# Mutating a nanobody against an invasion associated locus B protein

The target was an invasion associated locus B family protein from Pseudomonadota.

Target sequence: MTMDIKKRTISIARNALPVLALAIGLNAATSAAQEVSLPGGANSLQEVHGDWVVTCAISGEGAQAAKSCSMSQEQQDGNSRQRIIAVEIQPSPEGDRATLVLPFGLSLAAGAKLQIDDGAPGQALSFRTCLPGGCIISTTFDEEMREALRSGAELKVHATADGGRETVFAISLRGFGGALNRTAELAG

Starting nanobody, numbered sequentially along its chain: QVQLQESGGGLVQAGGSLRLSCAASGQTFTIKSMGWFRQAPGKEREFVALIFEGDGDAYYADSVQGRFTISRDNAETTVYLQMNSLKPEDTAVYYCAASSSALAVLMRDYQYWGQGTQVTVSS

The predicted pose of the binder on its target:
């Protein structure tokens, strides 16, 4: 059975915020705080890098203005249009925080293992919880993992169905390096 | 089009408590989930707590589990974050966020964000 998996679901960032700032009762230091900005003075930005989407948005005003940037990929079932898997990554000096969203029906006790191309699979990662939108794994990619992802073609997520059958989800790394560099650059 | 307004932030000593409020206005009938995120200076924005329409199931980040409680006033589309046993590590700007999806999980799933309210926990 050939599933029509769409890797490019929406080019417009769903996290682009129409933030209407009401500066009621806020003690703003009125120094010229220009350190929080996006190219062209935009309040939000979405860029496509291969199969990855870089998204930034500015929230708040004045001294409370903050920029949040991430890169993400989502795959949907071609028939039901339901999310099969998604990944969202926030680069940081301490490592790249990643949130993976996997479908229901998996053995939570077995966790999931990450594999880049045909390399050695990593240790099993534990599920944090299941929300209405899927089951979550949170992890941080260290420098070694980051470099492997930059040079790889595919990130394979090995999970176990509740009935015991192994299930593999493939995440494209096409554009990963460019997306990672751009996300880190935009975050400042 | 939905607007979110946070209130209730401030300065508090470690071990103290604060209660944040987030009032939604505009086309609030489209909101299916709301939550709190926070961002400390020099850090990335992180998830704190979520609440969904319906049963009002609540979900928390590990770092706040047992100390923070999210709740909502169904009549007003207002969400609260009760923060107890505050630690200096909780110092951040707290942002209210809302999604039109009952399946929201990722930060990108939230379309509406408030201005933020500063919480400062002194040691």
């Amino acid at each position: 059975m050939t599933m029509d998996i769409k890797k490019r679901t929406i080019s417009i960032a769903r996290n682009a915020l129409p933030v209407l700032a009401l500066a009621i009762g806020l003690n703003a230091a009125t120094s010229a705080a220009q350190e929080v900005s996006l190219p062209g003075g935009a309040n939000s930005l979405q860029e496509v890098h291969g199969d990855w989407v870089v998204t930034c948005a500015i929230s708040g005003e004045g001294a409370q203005a903050a920029k949040s940037c991430s890169m993400s990929q989502e795959q949907q079932d071609g028939n039901s249009r339901q999310r099969i898997i998604a990944v969202e990554i926030q680069p940081s000096p301490e490592g790249d925080r990643a949130t993976l969203v996997l479908p229901f029906g998996l053995s939570l006790a077995a966790g999931a293992k990450l594999q880049i191309d045909d390399g050695a699979p990593g240790q099993a990662l534990s599920f944090r919880t299941c929300l209405p939108g899927g089951c979550i794994i949170s992890t941080t990619f260290d420098e070694e993992m980051r470099e492997a992802l930059r040079s790889g073609a595919e990130l394979k997520v090995h999970a176990t169905a509740d009935g015991g059958r192994e299930t593999v989800f493939a995440i494209s790394l096409r554009g990963f390096g460019g997306a990672l560099n751009r996300t880190a650059e935009l975050a400042g | 089009q939905v607007q979110l307004q946070e209130s209730g932030g401030g300065l508090v000593q470690a071990g103290g408590s604060l209660r944040l409020s987030c009032a939604a206005s505009g086309q609030t009938f489209t909101i299916k989930s709301m939550g709190w995120f926070r961002q400390a200076p020099g850090k990335e924005r992180e998830f704190v707590a979520l609440i969904f329409e319906g049963d009002g199931d609540a979900y928390y980040a590990d770092s706040v589990q047992g100390r923070f409680t999210i709740s909502r006033d169904n009549a007003e589309t207002t969400v609260y974050l009760q923060m107890n046993s505050l630690k200096p590590e909780d110092t951040a700007v707290y942002y209210c966020a809302a999604s039109s999806s009952a399946l929201a999980v990722l930060m990108r799933d939230y379309q509406y964000w408030g201005q933020g309210t500063q919480v400062t926990v002194s040691s």

All structures and changes in binding were predicted by computation rather than measured.

## Y59→D

With Y59→D, the complex was predicted to form more readily. In the binder's CDR2, tyrosine had rested against target L131 and P132. Aspartate gave up P132, kept L131 and formed a salt bridge with target R128, a charge pairing that probably explained the gain. This mutant replaced the starting design as the reference, the basis for further mutation and comparison.

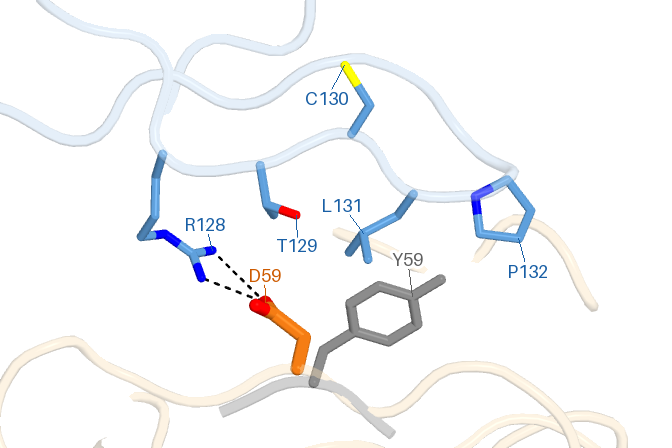
Y59→D near target R128, L131 and P132, with the old side chain gray, the new one orange and target residues blue. In every panel, a dashed line is a polar contact in that particular model; the text goes by what most predictions agree on, which may be fewer bonds.

## L50→G/L103→I

Against the reference, L50→G/L103→I likely lost on binding and was set aside. Glycine removed a faint CDR2 contact with target L131, while isoleucine in CDR3 retained target G133 but no longer reached P132. Either loss of nonpolar contact could have been responsible.

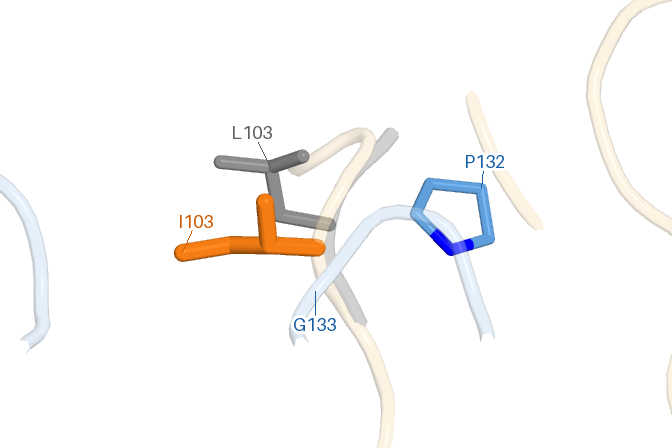
L103→I beside target P132 and G133.

## F52→M/A102→P/L106→F/M107→F

The mutant F52→M/A102→P/L106→F/M107→F showed a large loss in computed affinity and was dropped. Binder M52 still met target P132, and P102 only grazed that loop. Binder F106 spread onto target A86 and V87, while binder positions 107 and 108 lost their backbone hydrogen bonds to target E88. The new rings may have displaced CDR3, although no mutation was isolated here.

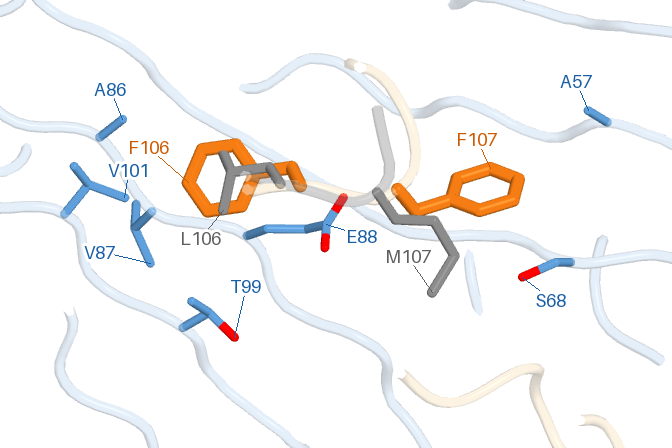
L106→F/M107→F with target S68, A86, V87, E88, T99 and V101.

## D109→G

When introduced into the reference, D109→G severely impaired predicted binding. This CDR3 aspartate had formed a salt bridge with target R83, and the mutant could not be placed reliably on the target. Glycine removed the charge and may also have loosened the loop, so aspartate stayed.

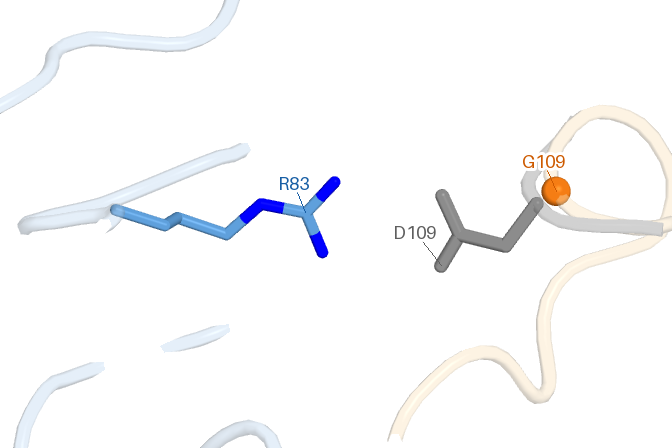
D109→G near target R83, overlaid on the reference pose.

## L106→G

Within the binder, L106→G sharply decreased modelled affinity and was rejected. Leucine had lain across the target's strands at E88, T99 and V101. No dependable arrangement emerged for the mutant, but removing the side chain presumably left that patch uncovered.

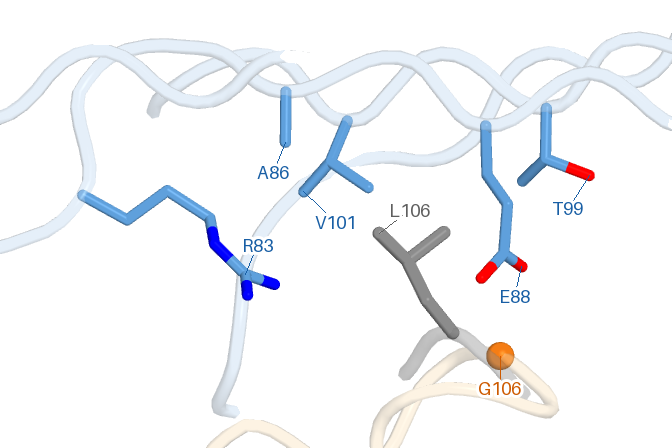
L106→G overlaid on the reference pose, near target E88, T99 and V101.

## D59→R/L106→N

With D59→R/L106→N, binding was expected to be badly compromised, and the reference stood. The mutant's position on the target was uncertain. Arginine might have repelled target R128, the former partner of binder D59, while polar asparagine seemed a poor substitute for leucine against target T99 and V101.

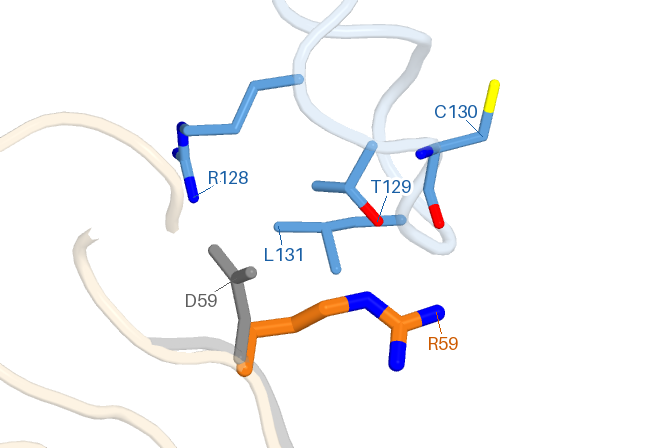
D59→R overlaid on the reference pose, beside target R128 and L131.

## F52→V/R108→K

After F52→V/R108→K, the complex was predicted to form far more readily. The smaller valine preserved the CDR2 contact with target P132. In CDR3, lysine lost arginine's hydrogen bond to target S72 but still lay against it, kept the backbone bond to target E88 and gained a salt bridge with target E74, despite the nearby positive charge of target R83.

Elsewhere, binder K43 paired with target E94, and binder F47 and D59 settled against target R128 and T129, respectively. The new charge pairs plausibly helped, but neither mutation could be credited alone. This mutant became the reference.

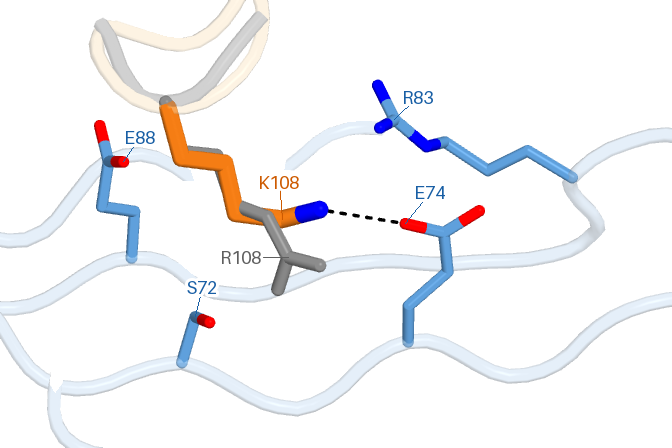
R108→K among target S72, E74, R83 and E88.

## L103→D

Against the new reference, L103→D likely tied on binding and was not adopted. Aspartate kept leucine's contact with target G133 but lost P132, and binder D109 came close to the similarly charged target E74. The tie suggested that position 103 did not require a hydrophobic side chain.

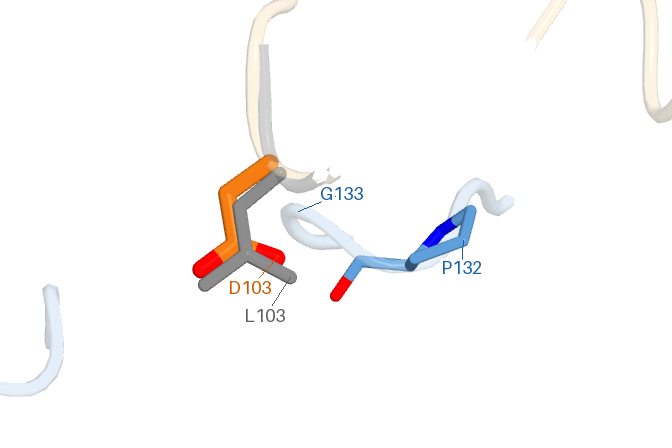
L103→D beside target P132 and G133.

## V105→I

The mutant V105→I showed essentially no change in computed affinity, so the reference stayed. In CDR3, valine had nestled against target V101, G133 and I136. Isoleucine also reached target L131 and G134, but the bridge between binder K43 and target E94 disappeared, perhaps offsetting the added contact.

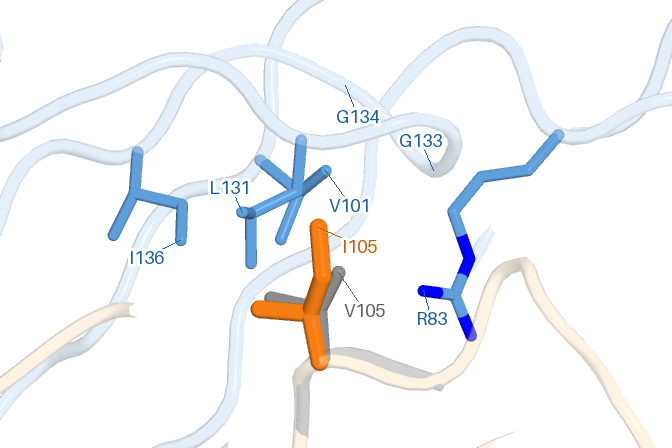
V105→I among target V101, L131, G133, G134 and I136.

## L106→H/D109→Y

Introducing L106→H/D109→Y greatly impaired predicted binding, and neither mutation was kept. No trustworthy complex emerged. Histidine brought a polar ring where leucine had met target T99 and V101, and tyrosine lacked the charge that had paired with target R83. Either could have hurt.

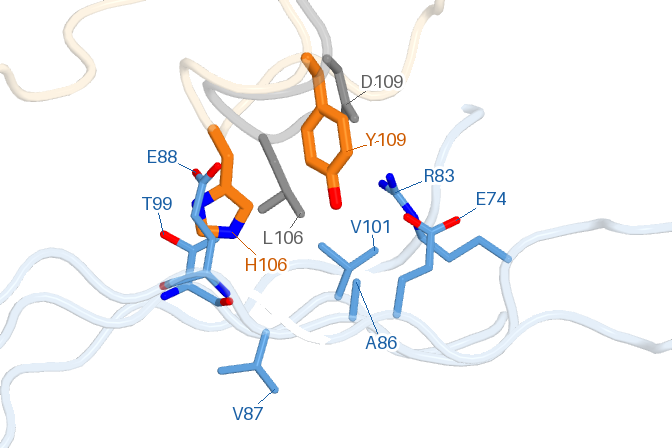
L106→H/D109→Y overlaid on the reference pose, near target R83, E88, T99 and V101.

## L103→I/D109→R

The L103→I/D109→R change steeply decreased the binder's modelled affinity and was discarded. Its placement was unresolved, including whether isoleucine still met target P132 or G133. Reversing the charge opposite target R83 was a plausible cause, though the pair did not isolate it.

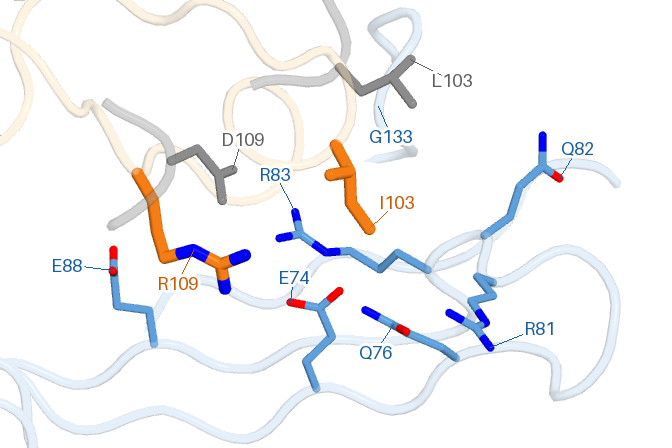
L103→I/D109→R overlaid on the reference pose, near target E74, R83 and G133.

## D109→W

With D109→W, binding was expected to be severely compromised, and aspartate was again retained. Tryptophan could not replace the salt bridge to target R83, and no reliable binding geometry was found. Since both tiny glycine and bulky tryptophan had fared badly, the missing charge seemed the simplest explanation.

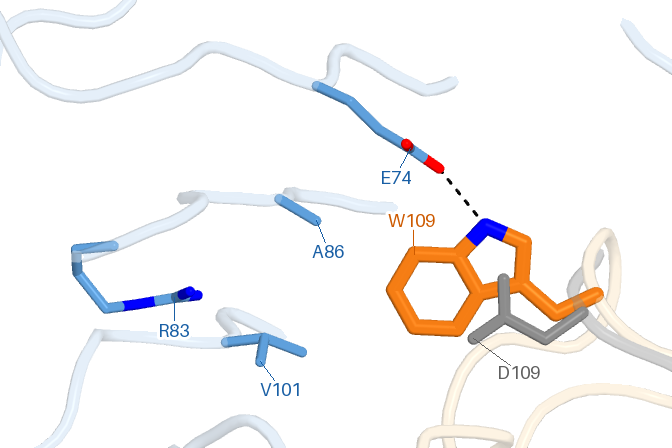
D109→W with target E74, R83, A86 and V101.

## V105→S

After V105→S, the complex was predicted to form far less readily, so valine stayed. Serine only brushed target V101, G133 and I136, against which valine had fitted closely. A small hydroxyl-bearing side chain probably covered this nonpolar patch poorly, and a new contact between binder W113 and target S59 did not compensate.

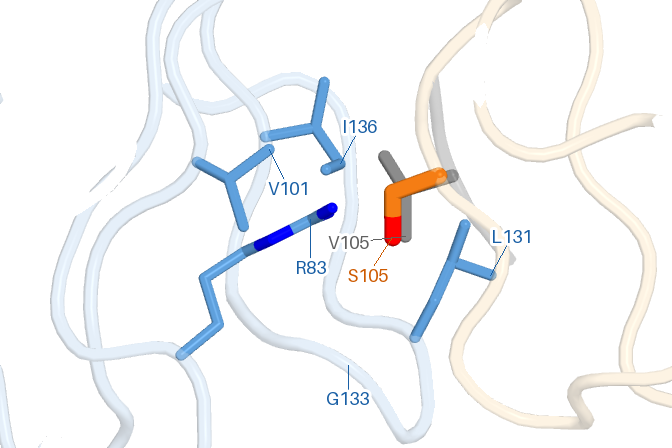
V105→S near target V101, L131, G133 and I136.

## L103→F

Against the reference, L103→F likely tied on binding and was not carried forward. Phenylalanine leaned on target P132 and G133 just as leucine had, so the larger ring apparently added little.

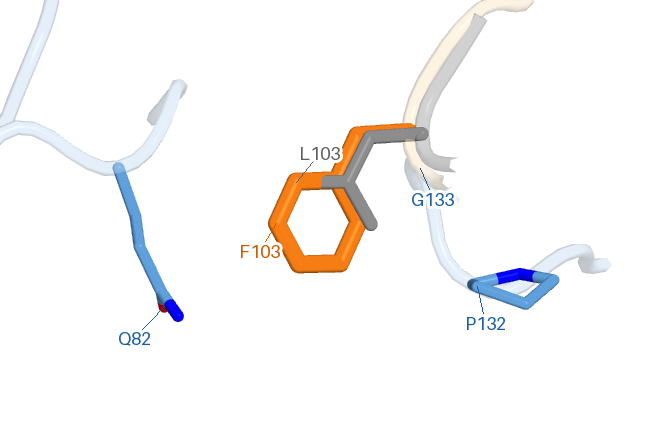
L103→F near target Q82, P132 and G133.

## L106→F

On its own, L106→F gave a large loss in computed affinity and was rejected. Phenylalanine kept leucine's partners and added target A86 and V87. However, the binder's framework lost the links from K43 to target E94, F47 to target R128 and Y95 to target S59. The ring may have shifted the whole nanobody, gaining local contact at the expense of the wider fit.

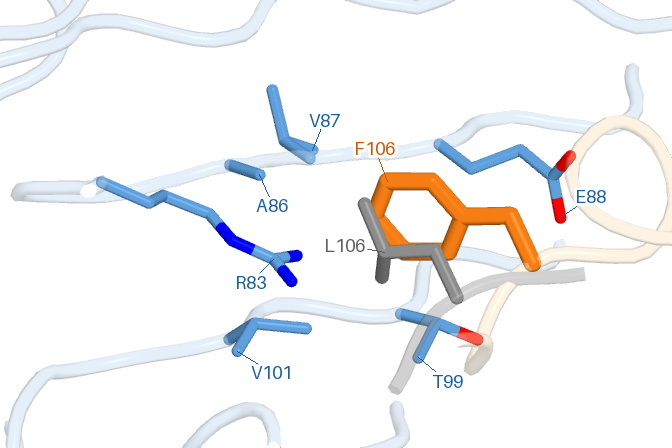
L106→F among target A86, V87, E88, T99 and V101.

## E53→L/A58→M/L103→D/V105→I

Introduced together, E53→L/A58→M/L103→D/V105→I improved predicted binding, and the mutant became the reference. Before and after, binder position 53 had no lasting target contact and position 58 only skimmed target L131. Binder D103 kept target G133 but lost P132, which binder D57 now met, while I105 extended to target L131 and G134.

L103→D and V105→I had each tied alone, so the gain presumably arose from the CDR2 mutations or from some combination of the four. The contacts did not settle which.

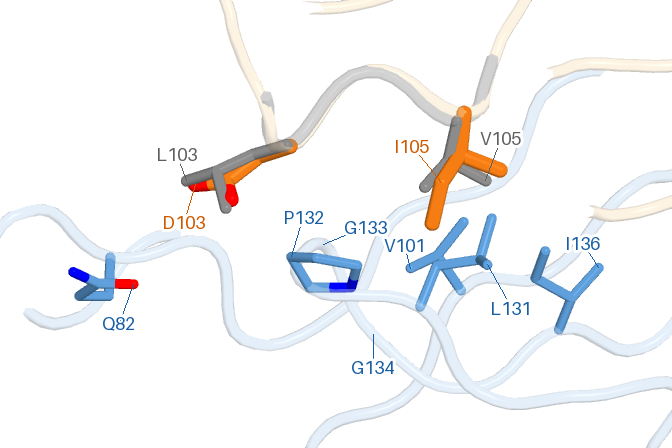
L103→D/V105→I with target V101, L131, P132, G133, G134 and I136.

## The final design and the target's preferences

The best design carried F52→V/E53→L/A58→M/Y59→D/L103→D/V105→I/R108→K and was predicted to bind far better than the starting nanobody.

Final sequence: QVQLQESGGGLVQAGGSLRLSCAASGQTFTIKSMGWFRQAPGKEREFVALIVLGDGDMDYADSVQGRFTISRDNAETTVYLQMNSLKPEDTAVYYCAASSSADAILMKDYQYWGQGTQVTVSS

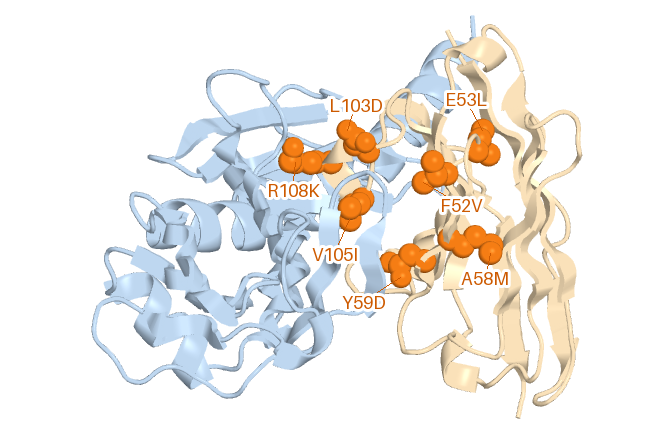
The final complex, with the target pale blue, the binder pale orange and side chains that differ from the start as orange spheres.

The predictions favored an aliphatic center in the binder's CDR3: valine or isoleucine at 105 against target V101 and I136, and leucine at 106 across target E88, T99 and V101. Around it they favored complementary charges, with aspartate at 109 for target R83 and aspartate at 59 for target R128. Lysine at 108 paired with target E74, although its benefit was seen only alongside valine at 52.

The modelled interface also drew on CDR3 backbone bonds to target E88 and on binder framework residues Q39, K43, R45, Y60 and Y95, which were never mutated. Binder position 103 was permissive, accepting leucine, aspartate or phenylalanine. The predictions argued against serine at 105, against removing the leucine side chain at 106 or enlarging it to phenylalanine, and against giving up the negative charge at 109. Polar residues at 106 also fared badly, though they were tried only with other mutations.